Researcher: The target is the flagellar assembly factor FliW from Carboxydothermus hydrogenoformans, and the site is a patch of strands and loops with both hydrophobic and charged side chains.

The target sequence is MFILRLFSPAFGEIEADESQIFSFPEGLPGFSHLKKFLLIRHRDNSPFFFLIAIDEPEIYFILIEPSRLLADYHVELSCEQQGLLHLSEETPVLSLNIVRIPPEAKEMIINLKAPVVFNLQEKIARQIILDADYPVRYPIPLSKVKEKADAGTK

The starting antibody Fv is VH: QVQLVQPGAEVKKPGTSVKLSCKASGGTFSDYAIHWVRQAPGQGLEWIGLIIPIYGQANYAQKFQGRATLTVDKSTSTAYMELSSLRSEDTAVYYCAREDMHYGSKQKWGMDVWGQGTLLTVSS VL: DIVMTQSPDSLAMSLGERVTLNCKASQSVDQPLSWYQQKPGQSPKLLIYEASYRATGVPDRFSGSGSATDFTLTISSVQAEDVADYHCQQYYKYPWTFGQGTKLEIK

Here is the predicted structure of the unmutated complex.
Amino acid sequence: MFILRLFSPAFGEIEADESQIFSFPEGLPGFSHLKKFLLIRHRDNSPFFFLIAIDEPEIYFILIEPSRLLADYHVELSCEQQGLLHLSEETPVLSLNIVRIPPEAKEMIINLKAPVVFNLQEKIARQIILDADYPVRYPIPLSKVKEKADAGTK
Amino acid sequence: QVQLVQPGAEVKKPGTSVKLSCKASGGTFSDYAIHWVRQAPGQGLEWIGLIIPIYGQANYAQKFQGRATLTVDKSTSTAYMELSSLRSEDTAVYYCAREDMHYGSKQKWGMDVWGQGTLLTVSS
Amino acid sequence: DIVMTQSPDSLAMSLGERVTLNCKASQSVDQPLSWYQQKPGQSPKLLIYEASYRATGVPDRFSGSGSATDFTLTISSVQAEDVADYHCQQYYKYPWTFGQGTKLEIK
Repeated sequence: MFILRLFSPAFGEIEADESQIFSFPEGLPGFSHLKKFLLIRHRDNSPFFFLIAIDEPEIYFILIEPSRLLADYHVELSCEQQGLLHLSEETPVLSLNIVRIPPEAKEMIINLKAPVVFNLQEKIARQIILDADYPVRYPIPLSKVKEKADAGTK
Repeated sequence: QVQLVQPGAEVKKPGTSVKLSCKASGGTFSDYAIHWVRQAPGQGLEWIGLIIPIYGQANYAQKFQGRATLTVDKSTSTAYMELSSLRSEDTAVYYCAREDMHYGSKQKWGMDVWGQGTLLTVSS
Repeated sequence: DIVMTQSPDSLAMSLGERVTLNCKASQSVDQPLSWYQQKPGQSPKLLIYEASYRATGVPDRFSGSGSATDFTLTISSVQAEDVADYHCQQYYKYPWTFGQGTKLEIK
């Protein structure tokens, strides 16, 4: 059992196991040099996750699981995209979307055009640009997140 | 430091089209929105639209829908705005400006870098 | 479209005076409200974003406040270099719109 220890200005000292580490072969747009990220759920039963760059831990992203909030949102990968992620029909996959939360805003903004897709078996991930005409800037009230989270605790 | 470089002036006749350029120097457009904003003489600022190069998405103000076309040449880091069916009321300074679209801990908000503007004069 | 209305249209102030500029939205824009400074003959420069946060390099004398429909830009002690047009802009909902501007002059 290996425990990763990491210091982030935003999160302090973090202890995580290797199962939370993902390889990003192409990094993320604007951060192509960052090849390894730590994925942490915000807390139990939260739709929010943090994606923290291991080599530069002051750099992080906030992600949300859209399935809890957007019933009609579907991530459909092309055959080429599935191949880049080493996906087969039985591969466990997690799809999360990067969110922008402006300071003191009442709404968050979700990038629905480009989910981050995780191969949970091989621990690789990529940001995928969907062919569907989803918006890059999709606002959702933060109150709706609280509402859905409360409903889910039952 | 990133700078947005625009030509200083263009003169066109009514009924023609113009294609204005905006070149990024000292940086790229990879995960930025490029906005186009105009200012008629003695008037306020008017938003025309934006393009997000990495996603290939453009949005336009209704007034310009069908007349304005926003494009980007990624190989030269140059954004373009084409405006068709020119009229004298299109006489204005046309600015390009960039907005940071890097979500996450390093995000800067708003249109933080502006070009110096191109004066378009439309007269017979 | 969300109409942004600024007041006053212009004002002239003495050095060191406190200036308050107003911006009103025709409907709620939450916090996505920015202020731009445009000095004579220059392109706009971002001053304030999200109603109240100063952009990098903006002097502390500039502050923003407000939410929903009523917003203000305050200059606590006006300097000579503050002569400019000031524009508010909402980025809550497309199309993005600017107020008509307020011209600030020094007596």

Modeller: All structures and effects on binding described here come from prediction, not laboratory measurement. Numbering is sequential along each chain, not by an antibody scheme. Binder residues are marked VH or VL.

Researcher: The first trial is VH S105W, in CDR-H3. What happens?

Modeller: Predicted affinity falls sharply, so the start remains the running best. The serine lies against target Tyr60 and hydrogen-bonds to the backbones of target Glu58 and Tyr60. With tryptophan, the binder cannot be placed reliably. This close approach probably needs a small, polar side chain.

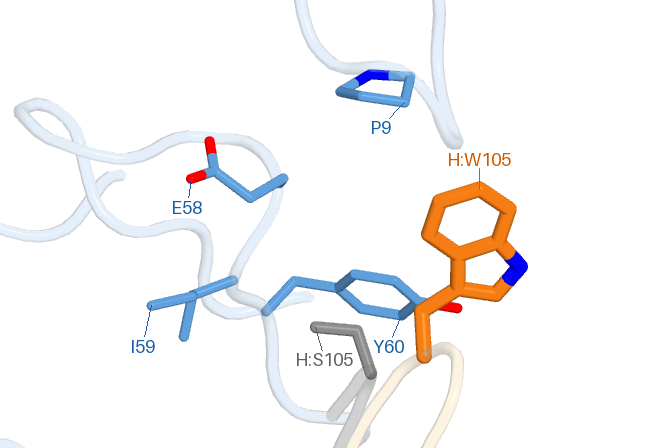
VH S105W is shown with the old side chain gray, the new one orange, and target residues including Glu58, Ile59 and Tyr60 blue. Here and below, any dashes link polar atoms that lie close in one sampled model; the text follows the consensus of the predictions, so the two can differ.

Researcher: What about VL E50Y, in CDR-L2?

Modeller: It scores far below the start. The glutamate rests against target Pro102 and Pro103, while the tyrosine variant has no dependable pose. A bulky ring may not fit beside those rigid prolines.

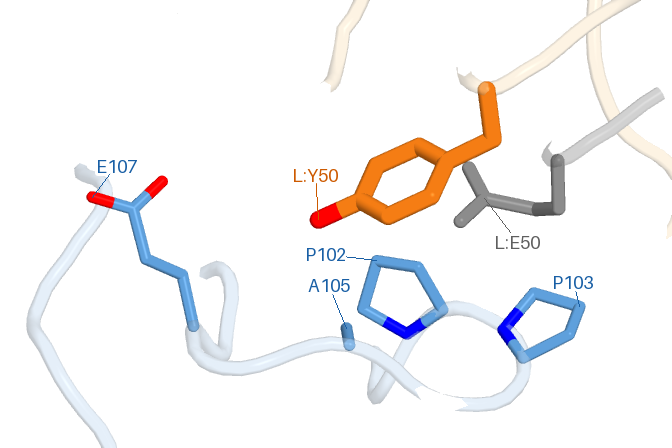
VL E50Y is shown with target Pro102 and Pro103.

Researcher: And VL E50N?

Modeller: Predicted binding is weaker than the start's. Asparagine keeps both proline contacts. Elsewhere, VH Trp109 loses target Pro103 while new hydrogen bonds appear, so the contacts do not clearly explain the decline.

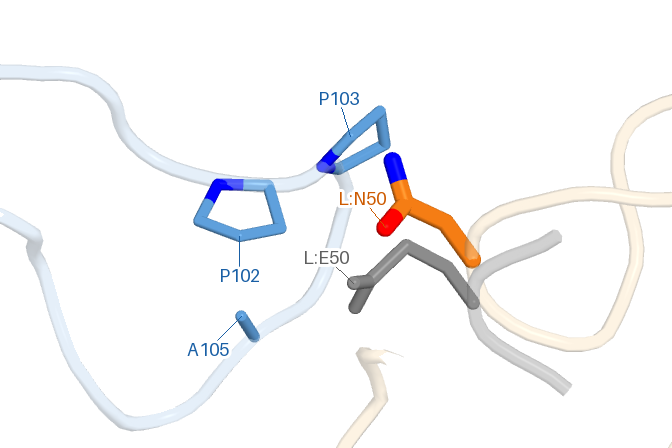
VL E50N appears with target Pro102, Pro103 and Ala105.

Researcher: How does VL E50D fare?

Modeller: Predicted affinity rises, making this the running best. Aspartate trades the proline contacts for a salt bridge with target Arg100. Neither the longer glutamate nor the neutral asparagine forms that bridge, suggesting that length and charge both matter.

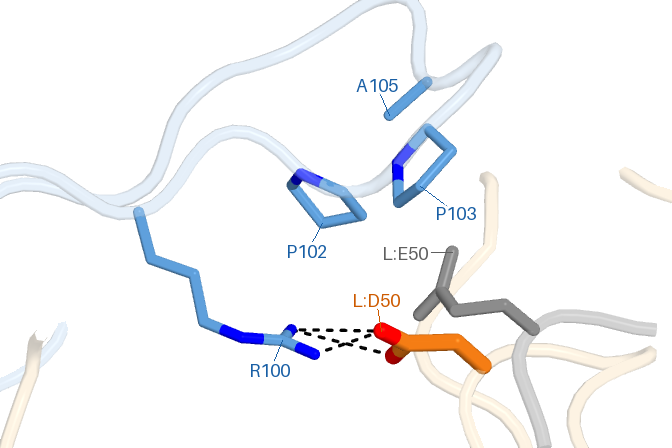
VL E50D is shown with target Arg100, Pro102 and Pro103.

Researcher: What if VH K106I, in CDR-H3, comes with VL P32H, in CDR-L1?

Modeller: The pair is predicted to be deleterious and is dropped. Isoleucine keeps the lysine's contact with target Ile59 and adds Phe31. Histidine lies against target Pro102 and Ile109, where proline only grazed Ile109. VH Met101 loses target Arg137, but the cause of the decline is unclear, and neither substitution can be blamed alone.

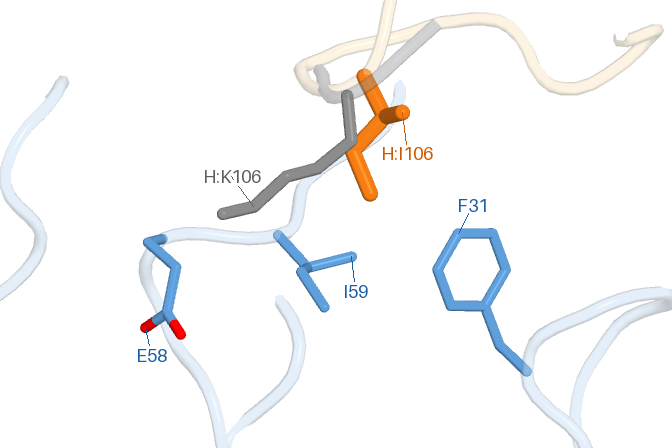
VH K106I appears with target Phe31, Glu58 and Ile59.

Researcher: And VH Q57K, in CDR-H2, with VL Y92N, in CDR-L3?

Modeller: That variant is expected to be a much weaker binder than the running best. The glutamine hydrogen-bonds to the target backbone at Tyr134 and Val136, while the tyrosine hydrogen-bonds to target Glu107 and touches Pro139. With both replaced, no trustworthy pose emerges, and either change could be responsible.

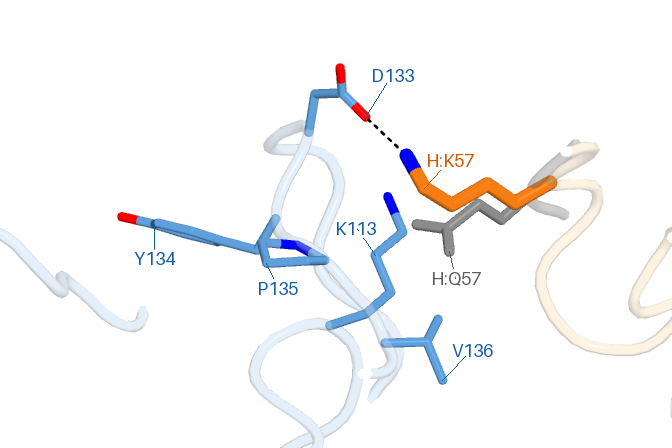
VH Q57K is shown with target Lys113, Tyr134 and Val136.

Researcher: What comes of VH Q57T with VL P32Y?

Modeller: Predicted binding is stronger, and both carry forward. Threonine gives up the glutamine's hydrogen bonds and only brushes the target. Tyrosine reaches further than proline, settling against target Pro102 and Ile109 and hydrogen-bonding to the backbone of Glu107. At target Arg137, a salt bridge from VH Glu99 goes and a backbone hydrogen bond from VL Tyr91 appears. This trial cannot divide the credit.

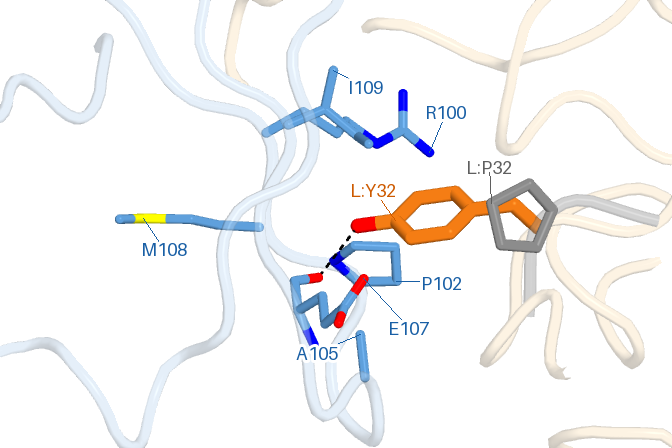
VL P32Y appears with target Pro102, Glu107 and Ile109.

Researcher: How about VH Y55I, in CDR-H2, with VH Y103F, in CDR-H3?

Modeller: The pair scores far below the running best. VH Tyr55 hydrogen-bonds to target Asn111 and nestles against Ala114, Ile129 and Val136. VH Tyr103 lies on target Ile98, Arg100 and Ile109. The substitutions remove both hydroxyls and one ring, and the resulting pose is too uncertain to interpret.

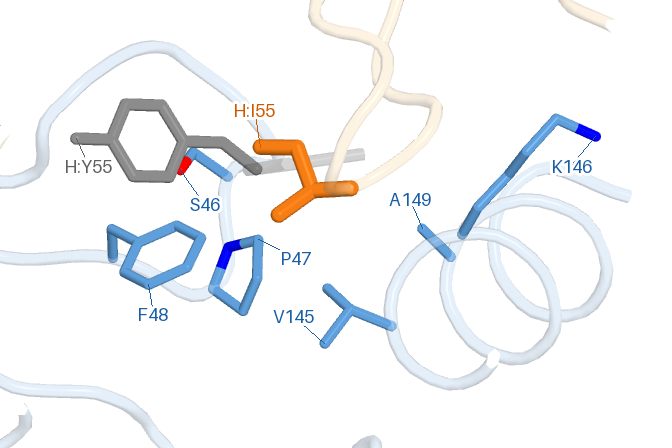
VH Y55I is shown with target Ser46, Pro47 and Phe48, the earlier binder overlaid on the variant's pose.

Researcher: And VH Y55W with VH T57Q?

Modeller: Predicted affinity falls steeply, and neither is kept. No reliable pose remains. Glutamine was accommodated at VH position 57 earlier, so suspicion leans toward tryptophan, which is larger than tyrosine and lacks its hydroxyl, though its effect is not isolated.

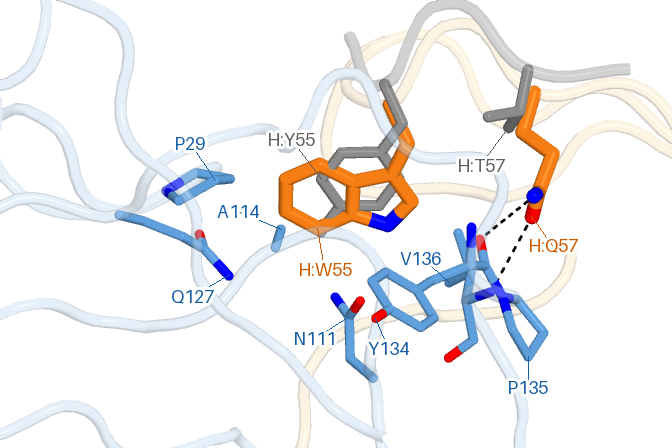
VH Y55W and VH T57Q appear with target Asn111, Ala114 and Val136.

Researcher: What does VH Y103F do alone?

Modeller: It is predicted to be neutral, so the running best stands. Phenylalanine keeps target Ile98 and Arg100, loses Ile109 and adds Phe61, Val99 and Asn111. The hydroxyl seems dispensable here, which points to VH Y55I as the likely problem in the earlier pair.

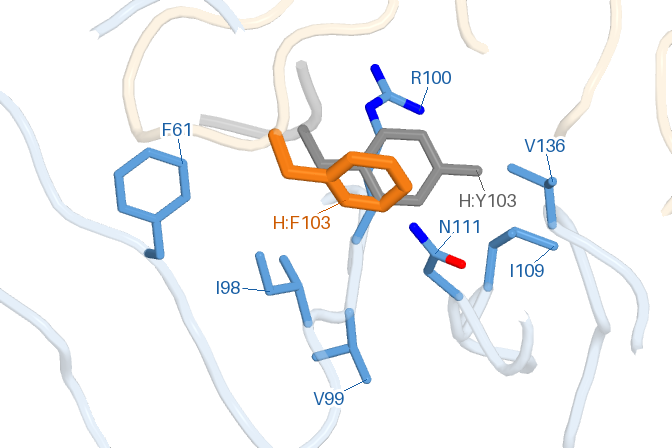
VH Y103F is shown with target Phe61, Ile98, Val99 and Arg100.

Researcher: What about VH Y103W with VL Q31R, in CDR-L1?

Modeller: Together they are predicted to be beneficial, and both join the running best. Tryptophan keeps the tyrosine's contacts and adds target Val99, Ile110, Asn111, Val136 and Arg137. Arginine keeps the glutamine's contacts with target Glu104 and Ala105 and adds a hydrogen bond to the backbone of Pro103. A broader ring across the strands, a positive charge beside an acidic loop, or both could explain the gain.

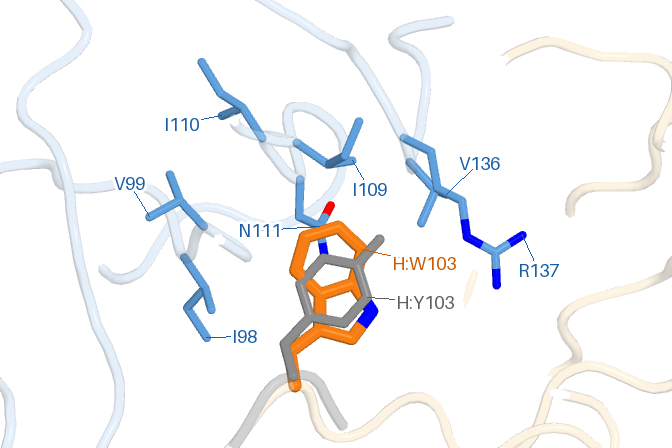
VH Y103W appears with target Ile98, Val99, Ile109 and Ile110.

Researcher: How does VH L50Q, in CDR-H2, compare?

Modeller: Predicted affinity is about unchanged, so leucine stays. It only skims target Arg137, and glutamine makes no lasting contact, so there is apparently little to lose.

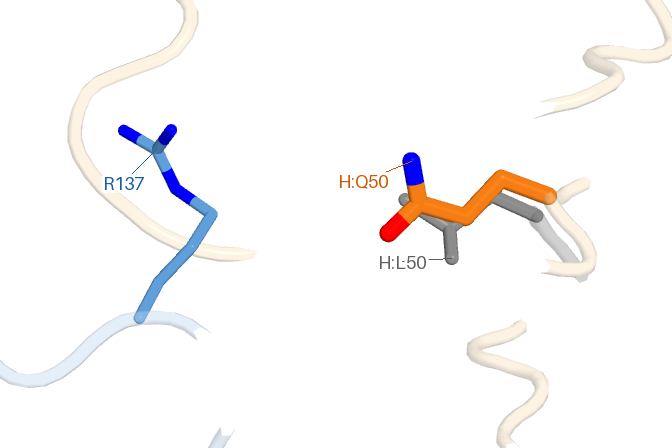
VH L50Q is shown with target Arg137.

Researcher: And VL Y32N?

Modeller: It scores about level with the running best, which keeps tyrosine. Asparagine loses the ring's packing and the hydrogen bond to the target backbone, scarcely reaching target Ile109 and Arg137. Either those tyrosine contacts contribute little here, or a new contact between VH Trp109 and target Arg137 compensates.

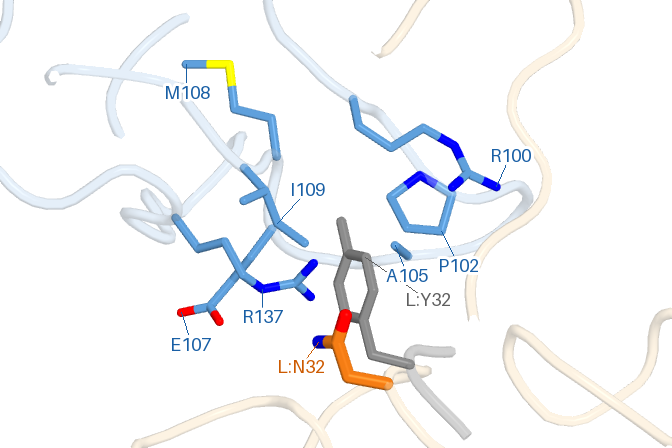
VL Y32N appears with target Pro102, Ile109 and Arg137.

Researcher: What happens with VH L50E?

Modeller: Predicted binding is stronger, and the substitution is kept. Glutamate turns the leucine's glancing contact with target Arg137 into a salt bridge, and VH Tyr55 gains a hydrogen bond to target Gln127. Since the similarly sized glutamine makes no difference, charge is the likely reason.

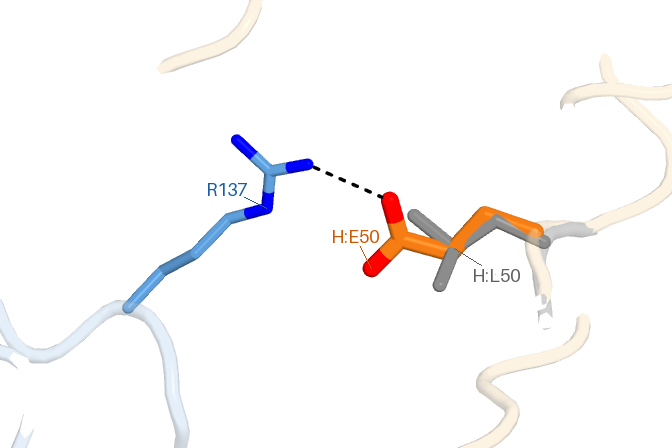
VH L50E is shown with target Arg137.

Researcher: Which design is best overall?

Modeller: The one carrying VH L50E, Q57T and Y103W with VL Q31R, P32Y and E50D. It is expected to be a far stronger binder than the start, and its interface is predicted with confidence.

Its sequence is VH: QVQLVQPGAEVKKPGTSVKLSCKASGGTFSDYAIHWVRQAPGQGLEWIGEIIPIYGTANYAQKFQGRATLTVDKSTSTAYMELSSLRSEDTAVYYCAREDMHWGSKQKWGMDVWGQGTLLTVSS VL: DIVMTQSPDSLAMSLGERVTLNCKASQSVDRYLSWYQQKPGQSPKLLIYDASYRATGVPDRFSGSGSATDFTLTISSVQAEDVADYHCQQYYKYPWTFGQGTKLEIK

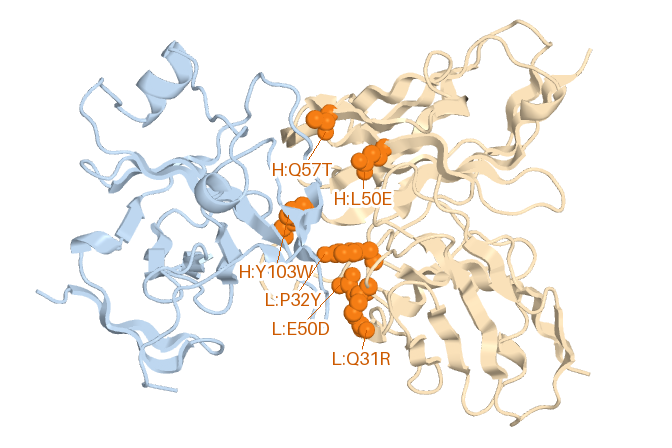
The final complex has the target pale blue, the binder pale orange, and side chains that differ from the start as orange spheres.

Researcher: So what does this target want from a binder?

Modeller: The predictions favor acidic partners for two target arginines: a short aspartate at VL position 50 for Arg100, and glutamate at VH position 50 for Arg137. Single substitutions support both. They also favor keeping the small VH Ser105 against the target backbone and, less directly, VH Tyr55 for combined packing and hydrogen bonding.

VH position 103 suits an aromatic ring, with tryptophan favored alongside VL Arg31. VH Thr57 and VL Tyr32 are likewise supported only as a pair, and asparagine can stand in for that tyrosine. VL Tyr92 is prudent to keep, although its role is not isolated.

The predictions argue against bulky rings at VH position 105 or VL position 50, against replacing VH Tyr55, and against assuming that extra contacts alone make a better design.